# Nanobody mutations against a DZANK-type domain

The site on this DZANK-type domain-containing protein from a Chloroflexota bacterium mixes exposed aromatic and aliphatic side chains with arginines and open stretches of backbone. A binder has to cover the greasy patches without leaving the neighboring polar groups unpaired. All structures and binding effects described here were computed, and none was measured.

Target sequence: MQTCTICNALSPDTATHCVNCQSDLREYSSTSVALKRFRSNPRVKYVRITVAHNCCPACREREGAYSKDDAPRLPVEGCSSQHGCRCFYQPFLEDLYP

Starting nanobody: EVQLQASGGGLVQPGGSLRLSCAASGITGEIYMESWYRQAPGKQREVVATIISDGITNYQDSVEGRFTISRDMAKNTVYLQMNSLKPEDTAVYFCNAFVFDDYLTHYWGQGTQVTVSS

Predicted complex (target, then binder):
Amino acid sequence: MQTCTICNALSPDTATHCVNCQSDLREYSSTSVALKRFRSNPRVKYVRITVAHNCCPACREREGAYSKDDAPRLPVEGCSSQHGCRCFYQPFLEDLYP
Amino acid sequence: EVQLQASGGGLVQPGGSLRLSCAASGITGEIYMESWYRQAPGKQREVVATIISDGITNYQDSVEGRFTISRDMAKNTVYLQMNSLKPEDTAVYFCNAFVFDDYLTHYWGQGTQVTVSS
């Protein structure tokens, strides 16, 4: 599911626009806003895609650390989870990456 | 002056329960992510549970099913309910918030000791 940062409504992973307010989710979903903010700040060097304990195979393949500019978008394309992708970006500052 | 105040630690027997609290003050932006970390003596600090702004939660495999992270938006407080505690859960527990403010960084609370011993 995608959360709209404008109205807080949930939309399916496949939606391009919020089902409630029609905002562009590639711009205004919680995951899109978070990634954009991480990419725009030089203190953030890496993001981790964190997956749920019982995530689907597509999400499992996306788990890991990425440079912020190479991180794939969320929700994970092809996610087969019953309630949609539950992955999120975890930011890492330069001094926190082991 | 962002401040996180962690509390609720203590000594408990194996199988027991504790509830940790982390009260936040001085927050000037949207909180993106709140986490509980723990650090045992001689070990690296590790993330145990996370809740993000849209309500998604995530847990370390070793605590899945036993620990529950939750928040009270009205109190700006995050909780960690710890059930079925084991000796390997013994650690100092720290709360953490990542805030979309001018600093775009993690804020840390003081640690609270949890000891699980017979």

Numbering is sequential along each chain, rather than by an antibody scheme. Each round mutated the template, the best nanobody so far, and was compared with it.

## Round 1: F98L

F98L, in CDR3, was predicted to boost binding and became the template. The phenylalanine had touched target Phe38 and Pro91. Leucine kept only Pro91, but binder Leu104 now reached Phe38, Pro91 and Leu93, suggesting that the smaller side chain let its neighbor settle into this hydrophobic patch.

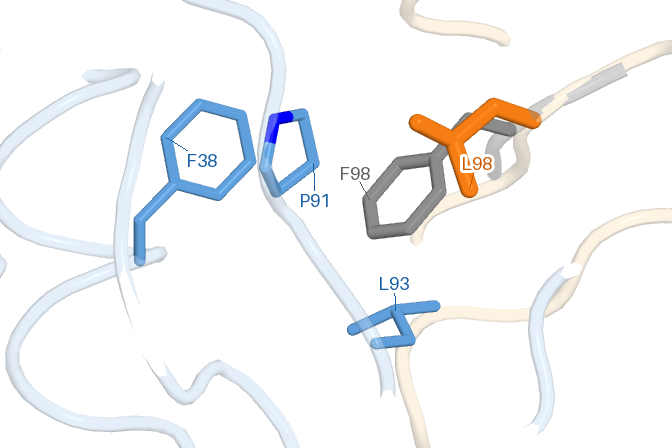
F98L beside target Phe38, Pro91 and Leu93, with the old side chain gray, the new one orange and target residues blue. Throughout, dashed lines are the polar contacts of just the one model drawn; only those that persist from model to model count as bonds in the text.

## Round 2: I56E/F100L

The calculation disfavored I56E/F100L. In CDR2, glutamate kept isoleucine's contact with target Arg86 and added Phe88, but formed no salt bridge. In CDR3, Leu100 retained target Arg37 while losing Phe38.

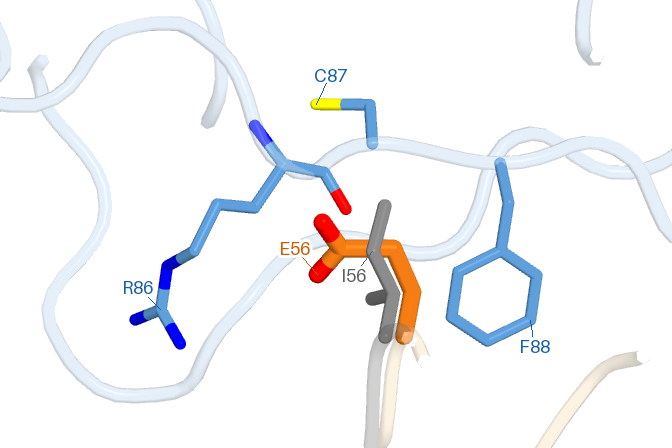
I56E with target Arg86, Cys87 and Phe88.

## Round 3: I56L/F100L

I56L/F100L was also predicted to bind more weakly. Leu56 touched target Arg86 and Phe88, and Leu100 again lost Phe38. The similar result with charged and nonpolar residues at 56 cast suspicion on F100L, though it was never tested alone.

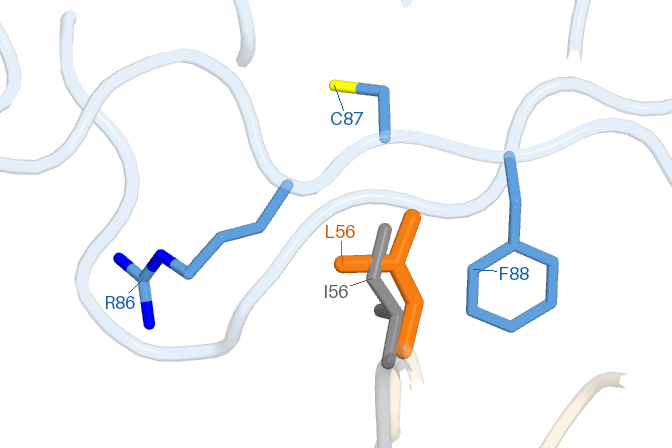
I56L near target Arg86, Cys87 and Phe88.

## Round 4: I52R/L98R

For I52R/L98R, the predicted effect was negative. The arginines kept their predecessors' contacts with target Phe88 and Pro91 and hydrogen-bonded to the backbone of Cys87 and Pro91, respectively. However, the pose shifted, and binder Asn58 lost its bond to the target's Val51 backbone. Long, charged side chains may have fitted these nonpolar spots poorly.

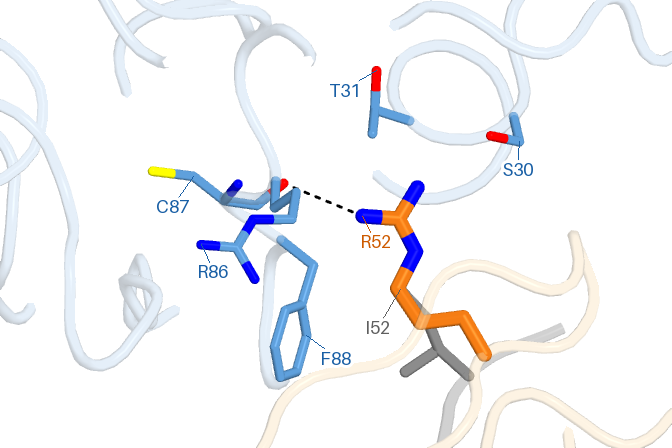
I52R with target Ser30, Thr31, Arg86, Cys87 and Phe88.

## Round 5: I56N

I56N left predicted binding about the same and was not kept. Asparagine preserved the contact with target Arg86 and added Phe88, so this position apparently did not require a hydrophobic residue.

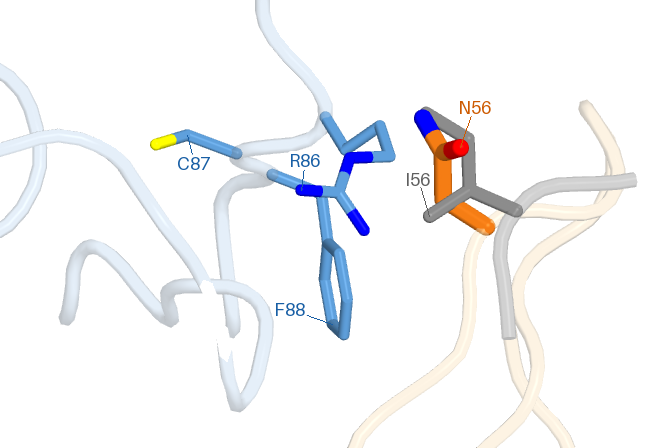
I56N beside target Arg86, Cys87 and Phe88.

## Round 6: D54E/F100L

D54E/F100L was strongly disfavored by the calculation. The longer CDR2 acid still hydrogen-bonded to target Ser30 but lost Thr3. Leu100 gave up target Phe38 while gaining a bond from its backbone to Arg37. Elsewhere, binder Glu30 lost its salt bridge to target Arg37, and binder Asp61 left target His53.

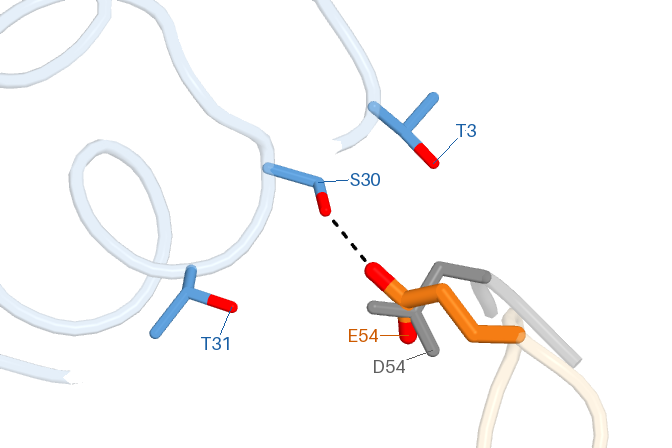
D54E with target Thr3, Ser30 and Thr31.

## Round 7: Y32F/T50N

Y32F/T50N was predicted to diminish binding sharply. In CDR1, Tyr32 had lain against target Ala34 and Phe38 and hydrogen-bonded to the Tyr89 backbone. Phenylalanine, lacking the hydroxyl, kept only Phe38. Binder Asn50, in CDR2, lost threonine's contact with target Phe88 and merely grazed Gln90. Either loss could have been responsible.

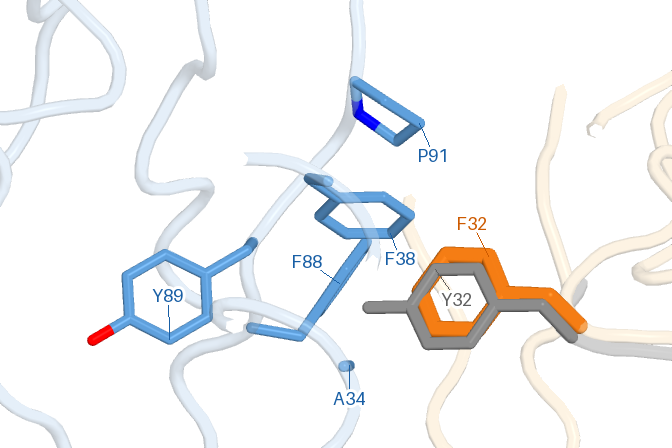
Y32F among target Ala34, Phe38, Phe88, Tyr89 and Pro91.

## Round 8: I52V/H106A

The calculation favored I52V/H106A, and both mutations entered the template. Val52 still rested on target Phe88, and Ala106 in CDR3 still met target Leu96. Smaller side chains may have eased crowding, but the unchanged contacts did not explain the gain.

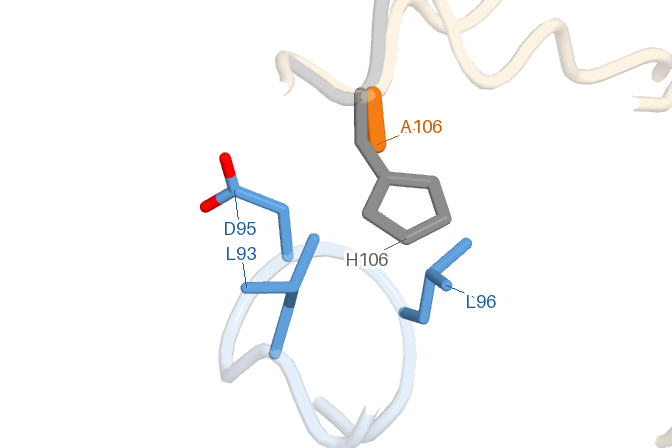
H106A with target Leu93, Asp95 and Leu96.

## Round 9: I56V/Y103H

The predicted effect of I56V/Y103H was neutral, and the template stayed. Val56 added target Phe88 to the existing Arg86 contact. In CDR3, His103 lost the bond that tyrosine's backbone had made to target Arg43 and only brushed Asn41.

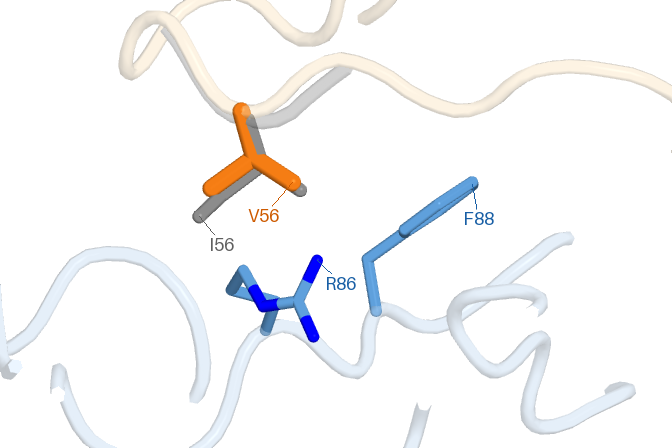
I56V beside target Arg86 and Phe88.

## Round 10: M33N/I56D

M33N/I56D was predicted to bind more weakly. In CDR1, Asn33 replaced methionine's packing against target Gln90 with a hydrogen bond. Asp56 scarcely reached target Arg86, despite their opposite charges, although the backbone of binder Thr57 bonded to it. The new polar contacts may not have repaid the lost packing.

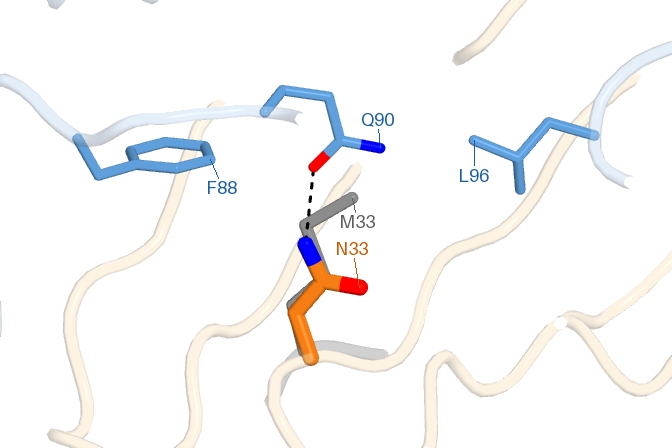
M33N with target Phe88, Gln90 and Leu96.

## Round 11: Y32R/L98M

For Y32R/L98M, the predicted effect was strongly negative. The variant could not be placed reliably on the target, so its contacts were unknown. It replaced both the tyrosine that engaged target Ala34, Phe38 and Tyr89 and the leucine on Pro91. A charge in this largely nonpolar patch was a plausible cause.

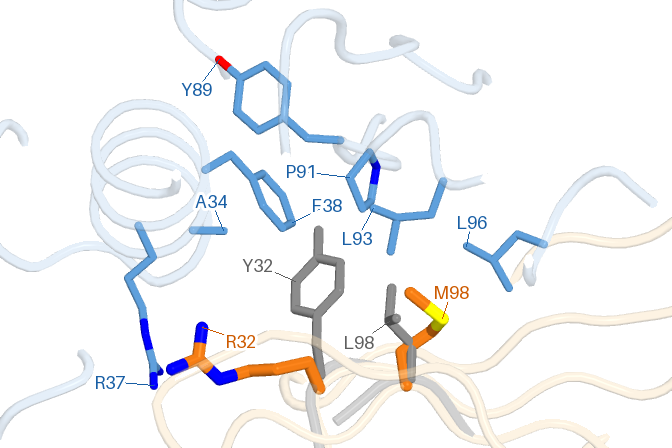
Y32R/L98M laid onto the template's pose, with target Ala34, Arg37, Phe38, Tyr89, Pro91, Leu93 and Leu96.

## Round 12: E30T/S53D/D54S/I56N

E30T/S53D/D54S/I56N was predicted to bind more tightly and became the template. In CDR2, Asp53 took over the hydrogen bond to target Ser30, which serine at 53 had not steadily contacted, while Ser54 only skimmed Thr3 and Ser30. Asn56 touched target Arg86 and Phe88 and now bonded to the Arg86 backbone. Framework Tyr37 gained a bond to the target's Leu96 backbone.

In CDR1, Thr30 gave up glutamate's salt bridge to target Arg37, which was evidently dispensable here. Since I56N alone had been neutral, the gain probably involved the other mutations.

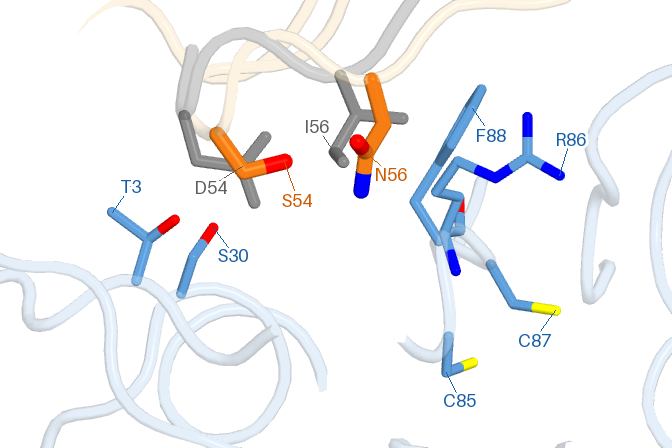
I56N and D54S with target Thr3, Ser30, Cys85, Arg86, Cys87 and Phe88.

## Round 13: V52R/D53A

The calculation heavily disfavored V52R/D53A. Arg52 still touched target Phe88, but alanine could not keep aspartate's hydrogen bond to Ser30. Binder Asn56 also lost its hold on target Arg86, perhaps because the arginine at 52 crowded the loop.

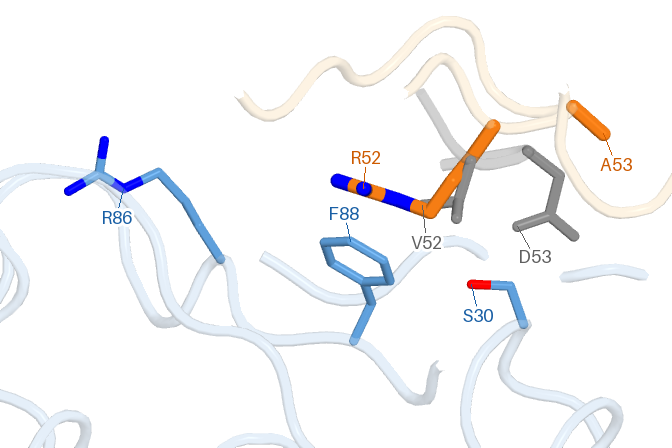
V52R/D53A near target Ser30, Arg86 and Phe88.

## Round 14: N56I/N96K

N56I/N96K was predicted to diminish binding. Isoleucine still touched target Arg86 but lost asparagine's backbone bond there, along with Phe88. In CDR3, Asn96 had grazed target Leu96, whereas lysine found no stable partner. Framework Tyr37 and Arg45 also lost target Leu96 and Pro98, so the cost could not be assigned to position 56 alone.

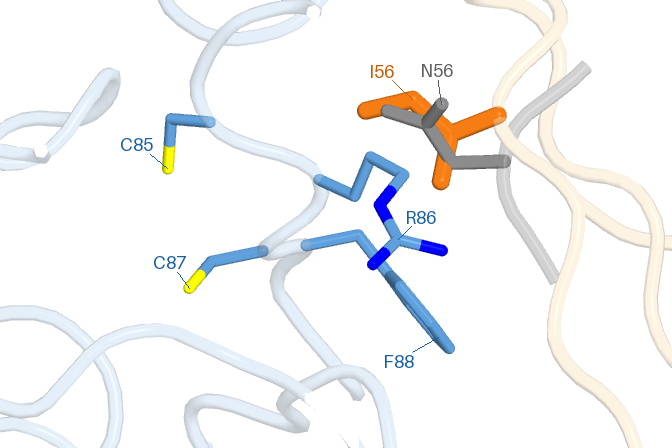
N56I with target Cys85, Arg86, Cys87 and Phe88.

## Round 15: T50F

T50F alone was predicted to bind much more weakly. The ring met target Gln90 instead of threonine's partner, Phe88, and binder Tyr103 and Leu104 lost target Arg43 and Asn41. Asparagine here had also missed Phe88, suggesting that threonine's compact, branched shape mattered.

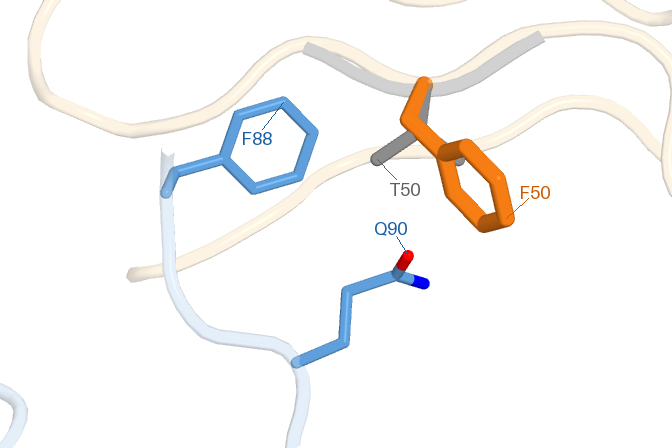
T50F beside target Phe88 and Gln90.

## Round 16: V52W/S54H

V52W/S54H had a large negative predicted effect. Trp52 kept target Phe88, added target Thr50 and bonded to the Tyr89 backbone, while His54 touched Thr3 and Ser30 more fully than serine had. However, binder Thr50 and Asn58 lost Phe88, and Asn56 lost its packing against Arg86. The added bulk seemed to displace its neighbors.

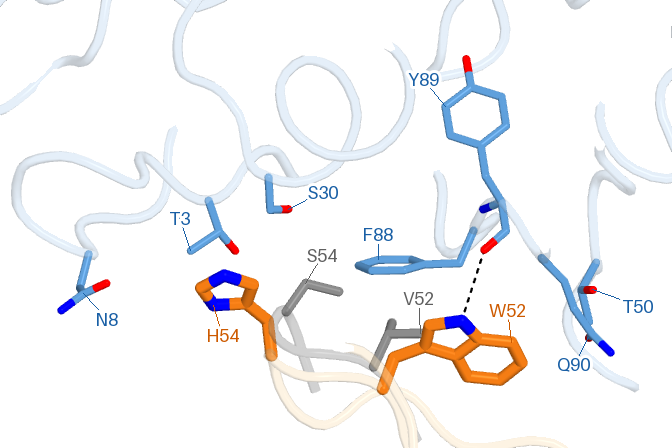
V52W/S54H with target Thr3, Asn8, Ser30, Thr50, Phe88, Tyr89 and Gln90.

## Round 17: F100Y

F100Y made little difference to predicted binding and was not adopted. Phenylalanine had touched target Ala34, Arg37 and Phe38. Tyrosine kept Arg37, reached Val33 and bonded to the Ala34 backbone, but lost Phe38 and the bond from its own backbone to Arg37. The exchanges appeared to balance.

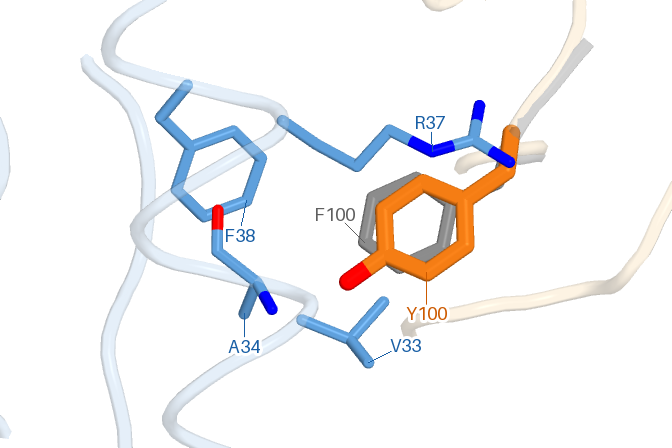
F100Y among target Val33, Ala34, Arg37 and Phe38.

## The resulting nanobody

The best design came from round 12 and carried E30T/I52V/S53D/D54S/I56N/F98L/H106A. It was strongly favored over the starting nanobody, and its interface was modelled with confidence.

Final sequence: EVQLQASGGGLVQPGGSLRLSCAASGITGTIYMESWYRQAPGKQREVVATIVDSGNTNYQDSVEGRFTISRDMAKNTVYLQMNSLKPEDTAVYFCNALVFDDYLTAYWGQGTQVTVSS

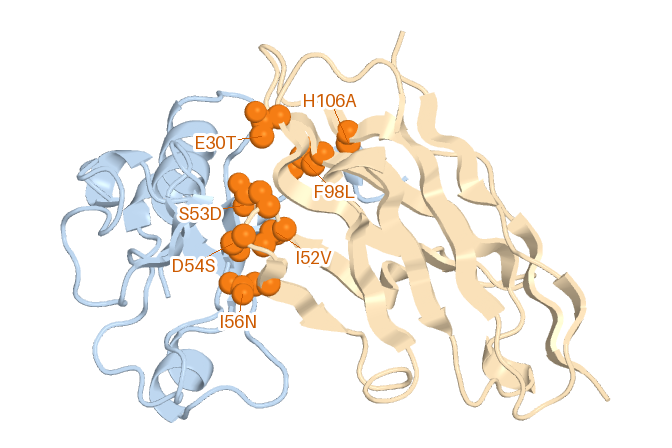
The final complex, with the target pale blue, the binder pale orange and side chains that differ from the start as orange spheres.

## What the target wants from a binder

Around target Phe88, the predictions favored compact side chains: Thr50 and Val52 of the binder, supported by Asn58. Beside them, they favored short polar residues, with Asp53 bonding to target Ser30 and Asn56 to the Arg86 backbone, although these arrived together.

At the patch formed by target Ala34, Phe38, Pro91 and Leu93, the preferred binder had Tyr32, whose hydroxyl could reach the Tyr89 backbone, leucines at 98 and 104, and an aromatic ring at 100. Binder Ala106 sufficed against target Leu96, with framework Tyr37, Arg45 and Trp108 also holding the target's C-terminal end.

The predictions argued against bulk at binder positions 50 and 52, most directly at 50. Arginine at 32, 52 or 98, leucine at 100, acids at 56 and the removal of Tyr32's hydroxyl also appeared only in disfavored variants, though always alongside another mutation. New hydrogen bonds did not rescue variants that disturbed the surrounding contacts.